Editing a nanobody against a RelE/ParE family toxin

The starting design was a nanobody that sat side-on against a type II toxin-antitoxin system RelE/ParE family toxin from Verrucomicrobiota, with its framework over a target helix and its CDR3 loop along the target's first strand. Every verdict on binding below came from a computed assessment of the interface, and the structures too were predicted rather than measured.

Target sequence: MLQIIFNEISAAELSQLSNQIQFTLLEALNIQPEDLENNRLEGRYGVIQRGETRLFRCRAGDYRIYFAVEGTHVKIHRVLHKNSLKDFLFRSNLGSAGEDEALAESKNFWKLIEEGERTLRSVG

Starting nanobody: QLQLVESGGGLVQAGGSLRLSCTASGSASKMGWFRQGPGKEREFVAVIDWSDGSTYYVDSVKGRFTISRDNAKNTLYLQMNSLKSEDTAVYYCAAFPEGDDYYLYWGKGTRVTVSS

Computed backbone of the complex, before any changes:
């Protein structure tokens, strides 16, 4: 069973939302290993690839939740409103269907994700 | 590591009542209830903030369900009144622990079946 862990940044991003919205987003984070299979990555779940680095995305309404899977842990890097992504998508005509591909090419998007990674609590 | 154990589920006729309990093995900052009906996605039901006691409910249960706590027992309750067939679900407890533990913990769930 996968365990969900936030970091200081992603926990703050979640906690500034109303309690109802917080727990609604948490229901989208009931992530099972089969939810991340290739034939189930469309729609709610997606993958953003940079070389050998895989970042997963969960779409929940107007929110995007970016996470990595490490062993039995789902590590939440960021919880962002879709409007926070506009600057990363400026050069793209792909719309929402091409969002993951456009973000994969954005140096500034990966800098934002790496900021979350640096604040993640060590597991071991 | 916070352990959550739910109890109190069962079979009840429409219009009836049940009280669910969730006992935590330690202190939590927030606790709440989710449910998953047959063939449906898991949905939020109610939450209580442990620090100030404030509560929030999904609209479909307002006036019928009451979330409450017993701090001495680290126990969360959900009083469910005026039950309807659409309330049939597995009910899950969820919690954030106190302090700098950012893990989200879930219970294994307790089944509620509302018969017409």
């Amino acid at each position: 069973m996968l365990q969900i862990i936030f970091n200081e940044i992603s926990a703050a991003e979640l906690s500034q939302l109303s309690n109802q919205i917080q727990f609604t987003l948490l229901e989208a984070l009931n992530i099972q290993p089969e939810d991340l299979e290739n034939n189930r990555l469309e729609g709610r779940y997606g993958v953003i690839q940079r070389g050998e680095t895989r970042l997963f995305r969960c779409r929940a309404g107007d929110y995007r939740i970016y996470f990595a899977v490490e062993g039995t842990h789902v590590k939440i890097h960021r919880v962002l409103h879709k409007n926070s992504l506009k600057d990363f998508l400026f050069r793209s005509n792909l719309g929402s269907a091409g969002e993951d591909e456009a973000l994969a090419e954005s140096k500034n998007f990966w800098k934002l994700i790496e900021e979350g990674e640096r604040t993640l609590r060590s597991v071991g | 590591q916070l352990q959550l154990v739910e109890s109190g589920g069962g079979l009840v006729q429409a219009g009836g009542s049940l009280r669910l309990s969730c006992t935590a093995s330690g202190s939590a900052s927030k606790m709440g209830w989710f449910r998953q009906g047959p063939g449906k996605e898991r949905e939020f039901v109610a939450v209580i903030d442990w620090s100030d006691g404030s509560t929030y409910y999904v609209d479909s249960v307002k006036g019928r369900f009451t979330i409450s706590r017993d701090n001495a027992k680290n126990t969360l309750y959900l009083q469910m009144n005026s039950l309807k067939s659409e309330d049939t679900a597995v009910y899950y407890c969820a919690a954030f622990p106190e302090g700098d533990d950012y893990y989200l913990y879930w219970g294994k769930g307790t089944r509620v079946t509302v018969s017409s």

Numbering is sequential along each chain, not an antibody scheme. On the helix, binder Lys30, Phe44 and Val47 surrounded target Phe23, with Lys30 also hydrogen bonding to target Gln22, while binder Phe34 and Phe44 met target Glu27. Binder Glu41 formed a salt bridge with target Arg44, and binder Arg42 hydrogen bonded to target Asn30. In CDR3, Phe96 lay against target Phe6, Leu14 and Leu26, and Tyr103 against target Ile5 and His73. Binder Tyr102 and Leu104 paired backbone to backbone with target Phe6 and Ile4, respectively. Each step was compared with the incumbent, the best design up to that point.

The first step combined Tyr56Asn, Asp100Asn and Leu104Asp, and was predicted to be severely damaging. No reliable binding arrangement emerged. Of the three original residues, only Leu104 had held a steady contact, its backbone bond to target Ile4. Aspartate is a poor strand former and costly to bury, making it a plausible culprit, though it was not tested alone.

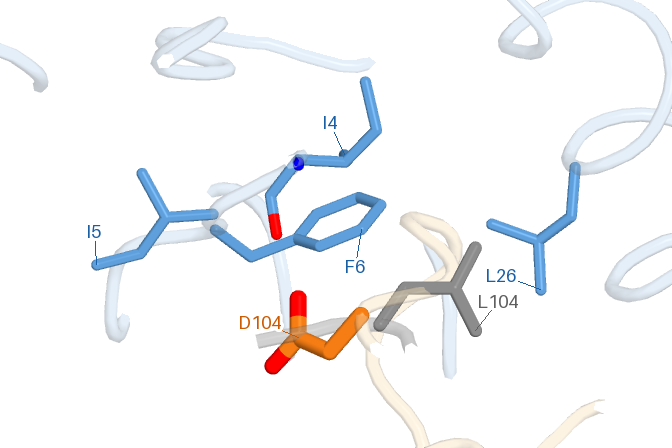
Leu104Asp beside target Ile4, Ile5, Phe6 and Leu26, with the old side chain in gray, the new one in orange and target residues in blue. Dashes in these pictures mark polar contacts in a single prediction; the text counts only contacts that most of the models share.

Phe96Leu, near the start of CDR3, was predicted to be advantageous and was carried forward. Where the ring had reached target Phe6, Leu14 and Leu26, leucine met only Leu26, and the nanobody shifted. Binder Arg42 left target Asn30 for a salt bridge with target Glu27, binder Val47 gained target Asn19, and binder Glu41 lost its salt bridge. The smaller hydrophobic side chain may have let the whole face settle better, despite touching less itself.

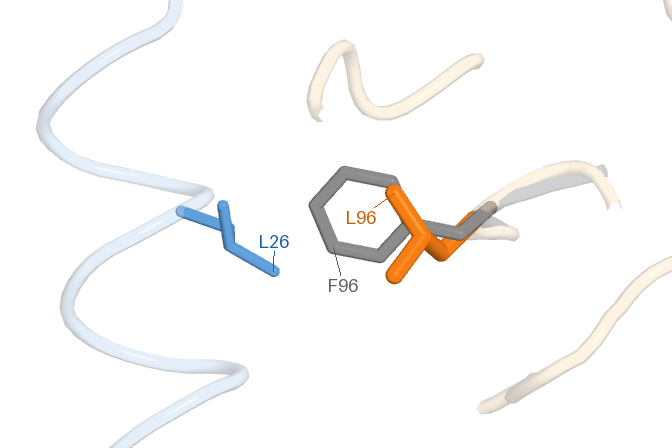
Phe96Leu beside target Leu26.

Next came Gly32Phe, in the framework strand after CDR1, with a heavily damaging predicted effect. The glycine had just grazed target Phe23, and the variant could not be placed with confidence. The absence of a side chain here probably left room for the target's ring, so a faint contact need not mean spare space.

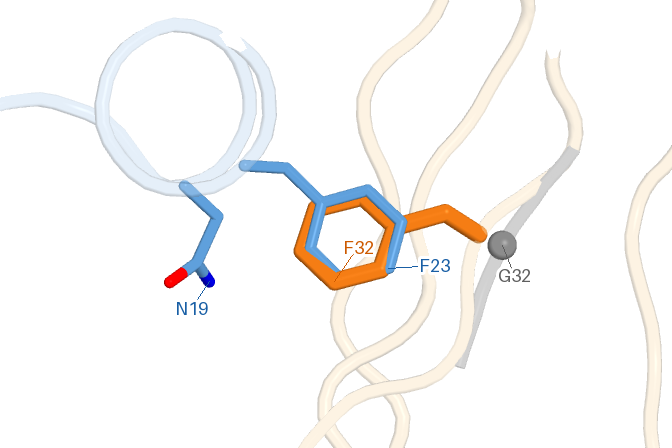
Gly32Phe with target Asn19 and Phe23.

Asp100Pro, in the middle of CDR3, came out as damaging in the prediction. Neither residue held a steady target contact, yet packing was lost between binder Arg42 and target Glu27, binder Tyr56 and target Gln20, and binder Ala94 and target Phe23. Proline restricts the backbone and may have acted through loop shape, but the local contacts did not explain the result.

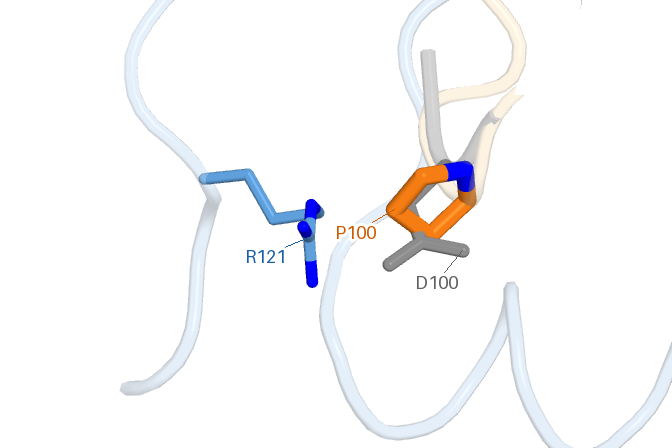
Asp100Pro with target Arg121.

Lys30Arg, in CDR1, was predicted to be strongly damaging. In the incumbent, the lysine hydrogen bonded to target Asn19 and lay against both it and target Phe23; with arginine, no dependable complex was found. Since the charge was unchanged, the longer reach and broad guanidinium group were the likelier problem.

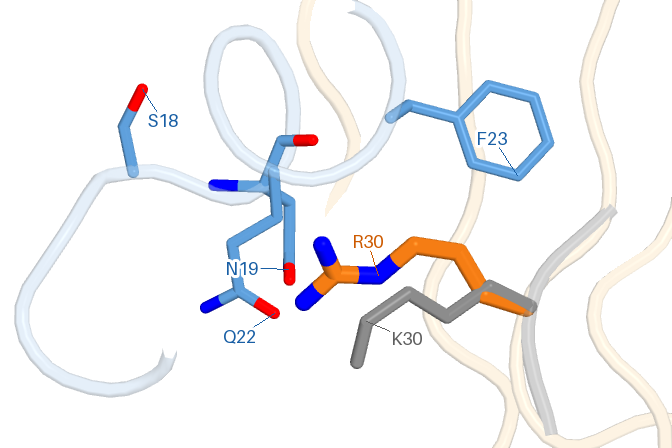
Lys30Arg beside target Ser18, Asn19, Gln22 and Phe23.

For Asp49Phe, in CDR2, the predicted effect was very damaging. Aspartate had only brushed target Asn19, and phenylalanine left the binding mode unresolved. A large nonpolar ring may have suited this polar end of the helix poorly, though so light a contact offered little evidence.

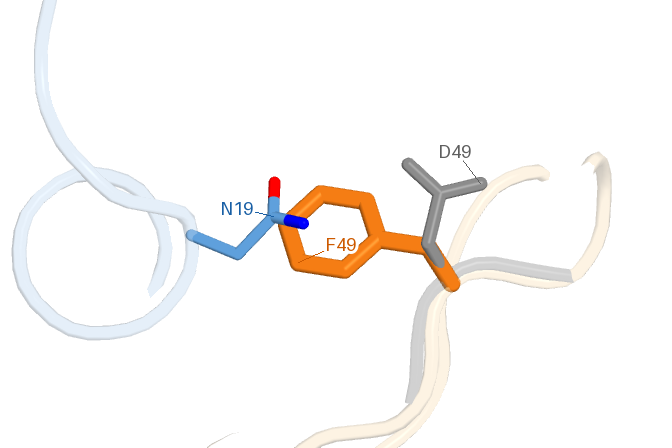
Asp49Phe next to target Asn19.

Val47Arg and Leu104Ile together were predicted to be severely damaging. Binder Val47, at the start of CDR2, had rested on target Asn19 and Phe23, while binder Leu104 by now covered target Phe23, Leu26 and Glu27. The variant had no convincing placement. Either a long charged side chain or a branch moved closer to the backbone could have upset the fit around target Phe23.

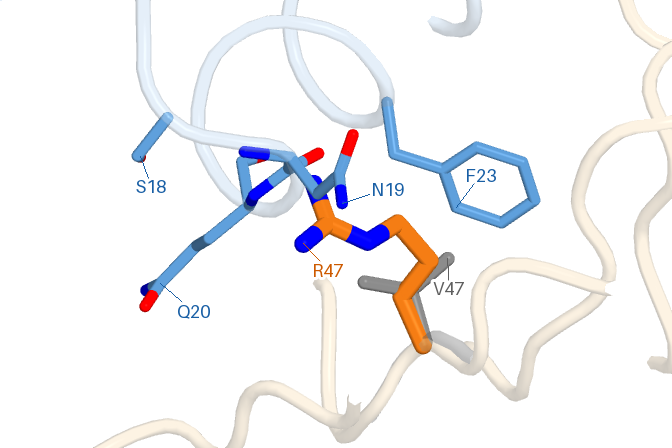
Val47Arg with target Ser18, Asn19, Gln20 and Phe23.

Pairing Lys30Arg with Tyr102Leu was also strongly damaging by prediction. Binder Lys30 had held target Asn19 and Phe23, and binder Tyr102 had spread across the hydrophobic patch of target Ile4, Phe6, Leu14 and Leu26. No trustworthy complex remained, but Lys30Arg had done that alone, so little could be learned about leucine at 102.

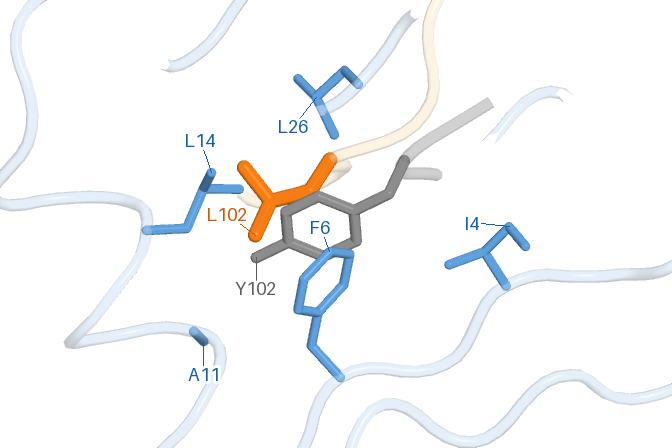
Tyr102Leu among target Ile4, Phe6, Ala11, Leu14 and Leu26.

Tyr56Ser, Asp101Asn and Tyr102Met were jointly predicted to be advantageous, and all three entered the incumbent. Just past CDR2, serine only skimmed target Gln20, where tyrosine had packed. In CDR3, position 101 lost its charge and still had no steady partner, while Met102 kept target Phe6 and Leu14 from the tyrosine's wider footprint. Binder Glu41 regained its salt bridge to target Arg44, although some packing elsewhere was lost. Flexible, nonpolar methionine may have fitted the patch more comfortably, but the credit belonged to the set.

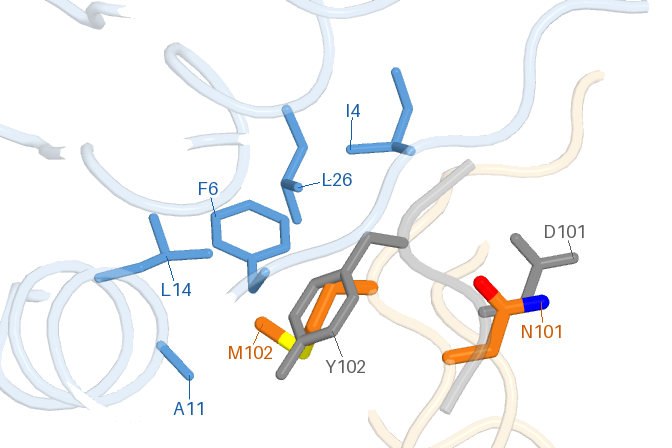
Tyr102Met and Asp101Asn with target Ile4, Phe6, Ala11, Leu14 and Leu26.

At the base of CDR3, Ala95Arg was predicted to be damaging. Neither side chain engaged the target steadily, but the nanobody moved. It gained some contacts, including a hydrogen bond from binder Lys30 to target Asn19, while losing the salt bridge from binder Arg42 to target Glu27 and the packing of binder Met102 and Leu104 on target Leu14 and Phe23, respectively. The added bulk probably acted indirectly by repositioning the loop.

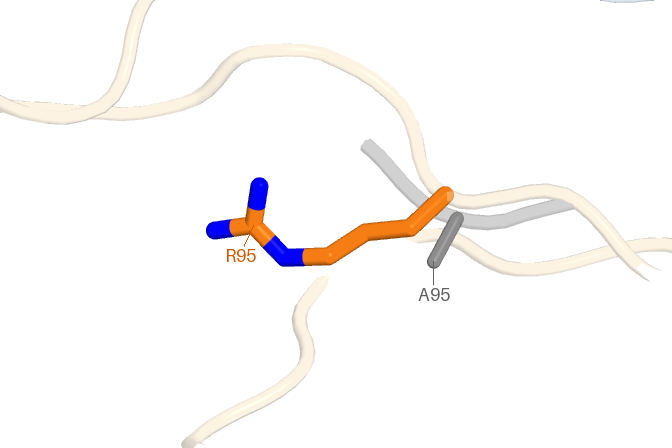
Ala95Arg, with no target residue near enough to be drawn.

Leu104Tyr had a severely damaging predicted effect. The leucine had nestled against target Phe23 and Leu26, and with tyrosine there was no credible docking. This step isolated the position and suggested that a longer, rigid ring with a polar tip did not fit where leucine met the helix.

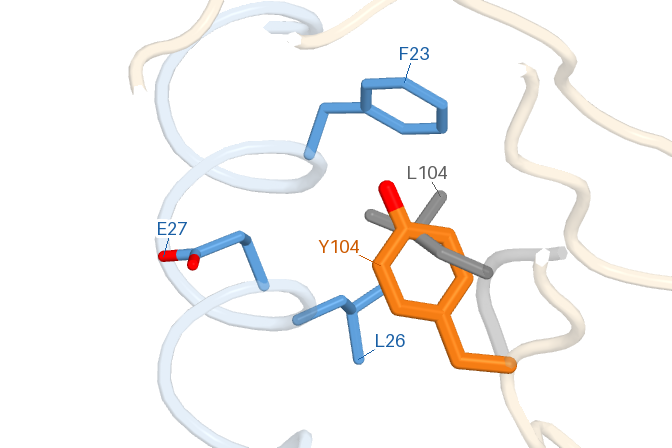
Leu104Tyr beside target Phe23, Leu26 and Glu27.

The neighbouring edits Met31Pro and Gly32Asn were predicted to be highly damaging. Both original residues had lightly touched target Phe23, and neither replacement kept a steady contact. The nanobody shifted, giving binder Met102 a backbone bond to target Phe6 but taking binder Lys30 off target Phe23 and breaking the salt bridge to target Glu27. Proline could have distorted the framework strand, and asparagine could have filled the space glycine left open.

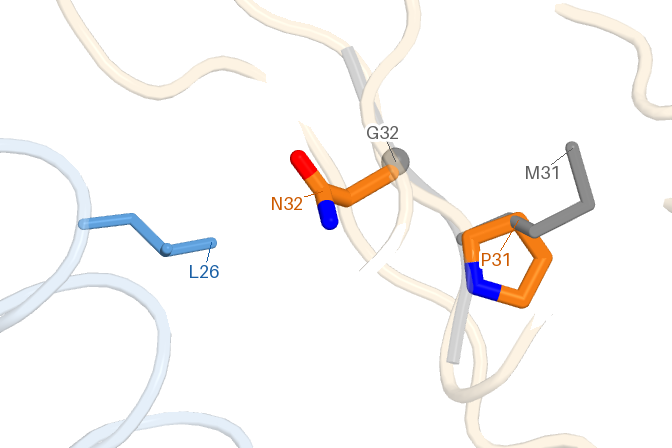
Gly32Asn and Met31Pro with target Leu26.

Val47Tyr, Tyr103Trp and Leu104Ile followed, and the prediction was again very damaging. Binder Val47 and Leu104 had both pressed on target Phe23, whereas binder Tyr103 had merely grazed target Ile4. The variant found no clear seat on the target. Disturbed packing around target Phe23 was a reasonable guess, but the three effects could not be separated.

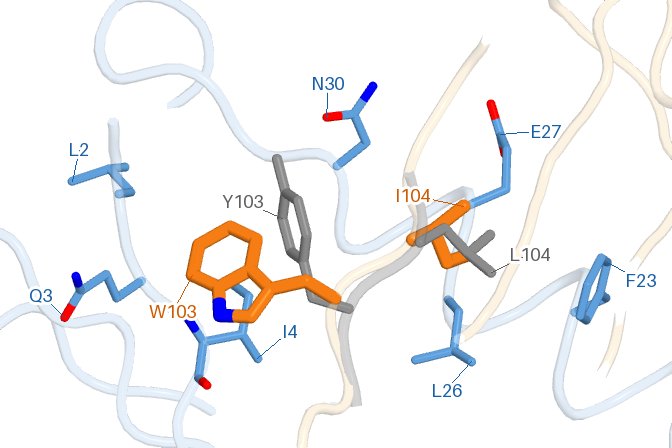
Leu104Ile and Tyr103Trp with target residues including Ile4, Phe23, Leu26 and Glu27.

Gly32Lys with Ser56Ile was predicted to be heavily damaging. The old residues had made only glancing contacts, with target Phe23 and Gln20 respectively, and the new complex could not be modelled reliably. Isoleucine may have contributed, but the result matched the earlier replacements of binder Gly32 in suggesting too little room for a sizeable side chain.

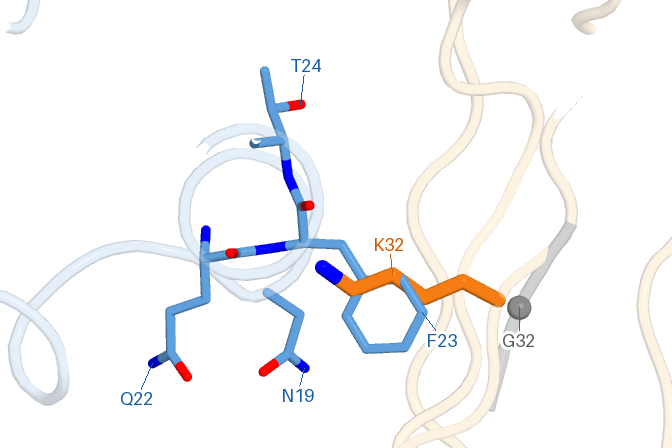
Gly32Lys beside target Asn19, Gln22, Phe23 and Thr24.

Combining Met31Lys, Met102Phe and Leu104Phe was predicted to be strongly damaging. Binder position 31 still brushed target Phe23, and binder Phe102 added target Ala11 to the methionine's contacts. Binder Phe104 kept target Leu26 but lost target Phe23, and the salt bridge to target Arg44 disappeared. These modest changes did not account well for so large a drop. Position 31 usually points into a nanobody's core, so a buried charge was another possible cause.

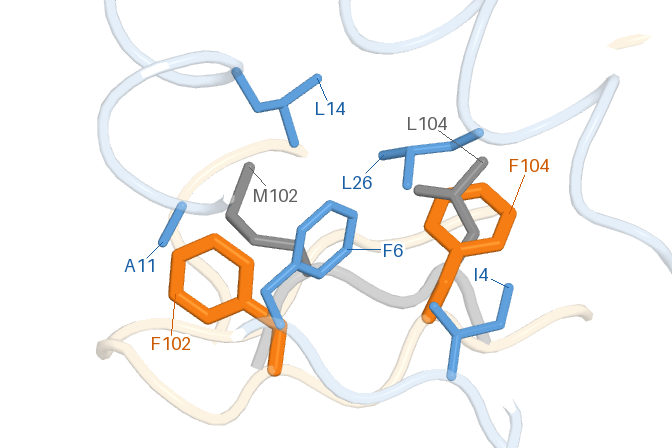
Met102Phe and Leu104Phe with target Ile4, Phe6, Ala11, Leu14 and Leu26.

For Ser56Tyr, Leu96Lys and Glu98Lys, the predicted outcome was severely damaging. Binder Ser56 had barely reached target Gln20, binder Leu96 had rested on target Leu26, and binder Glu98 had no regular partner. No secure placement survived. Tyrosine at 56 had been compatible with earlier incumbents, so suspicion fell more on the lysines, especially the one replacing a hydrophobic contact at 96.

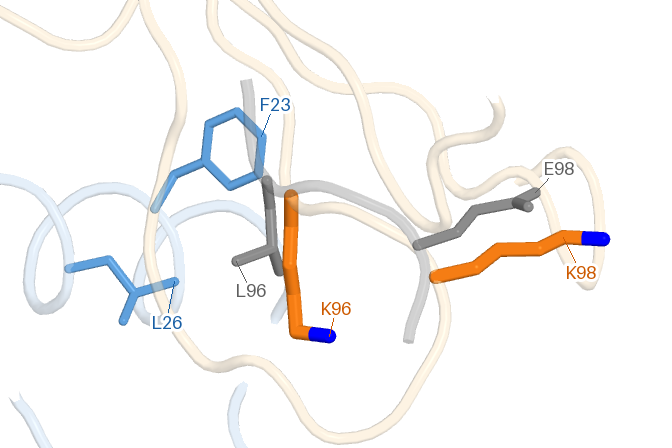
Leu96Lys and Glu98Lys with target Phe23 and Leu26.

Asp100Pro and Tyr103Arg, both in CDR3, were predicted to be advantageous together and were kept. Where tyrosine had only skimmed target Ile4, arginine lay along target Met1 and Ile4 and hydrogen bonded to target Asn30 and the backbones of target Leu2 and Ile31. Its several hydrogen bond donors suit exposed loop carbonyls. Proline lightly touched target Ile4 and Ile5, where aspartate had no steady contact. Binder Lys30 and Ser54 gained hydrogen bonds to target Asn19, while binder Met102 lost target Leu14 and binder Glu41 lost its salt bridge. The arginine was an attractive explanation, especially as proline alone had been predicted to be damaging, but that was in a different background and neither edit was isolated here.

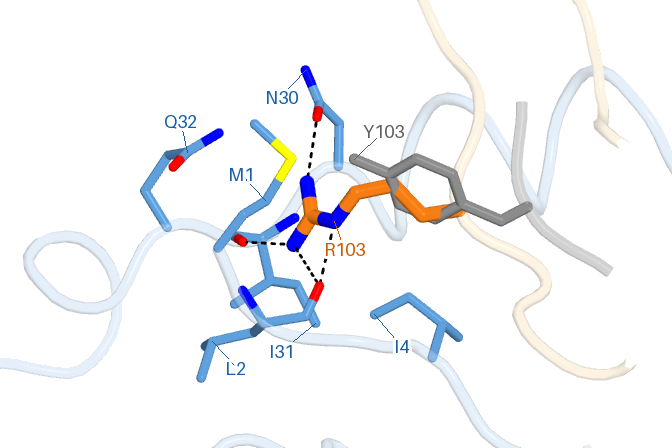
Tyr103Arg among target Met1, Leu2, Ile4, Asn30, Ile31 and Gln32.

That design was the best overall, carrying Tyr56Ser, Phe96Leu, Asp100Pro, Asp101Asn, Tyr102Met and Tyr103Arg. It was predicted to be far better than the start, with moderate confidence in the modelled interface.

Final nanobody: QLQLVESGGGLVQAGGSLRLSCTASGSASKMGWFRQGPGKEREFVAVIDWSDGSTSYVDSVKGRFTISRDNAKNTLYLQMNSLKSEDTAVYYCAALPEGPNMRLYWGKGTRVTVSS

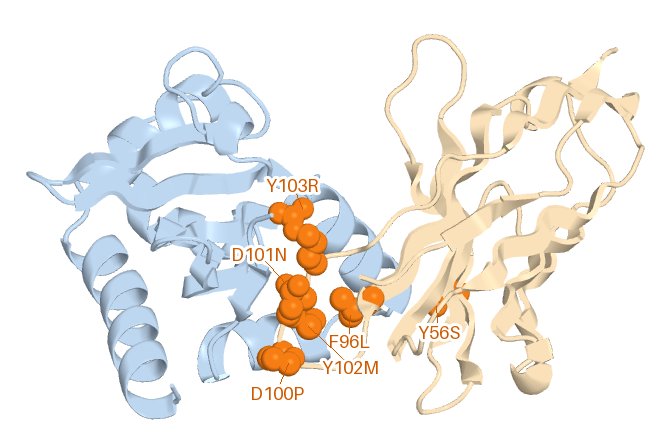
The whole final complex, with the target in pale blue, the binder in pale orange and side chains that differ from the start as orange spheres.

Overall, the predictions favored a binder that enclosed target Phe23 closely, using Lys30, Phe34, Phe44, Val47, Ala94 and Leu104, with Gly32 apparently leaving room for the ring. Against target Leu26 they preferred leucine at binder positions 96 and 104 to the aromatics tried there. Polar partners ringed this core, with binder Lys30 and Ser54 bonding to target Asn19 and binder Arg42 pairing with target Glu27. Along the target's first strand, the favored combination had a neutral polar Asn101 and the backbone of Met102 bonding to target Ile4, a flexible hydrophobic side chain at 102 over target Phe6, and Arg103 reaching the nearby target loops.

The predictions disfavored extra bulk at binder positions 30, 32, 49, 95 and 104, even a change as mild-looking as lysine to arginine. They also went against every combination that put a charge at 31, 32, 47, 96 or 104, or exchanged Leu104 for isoleucine.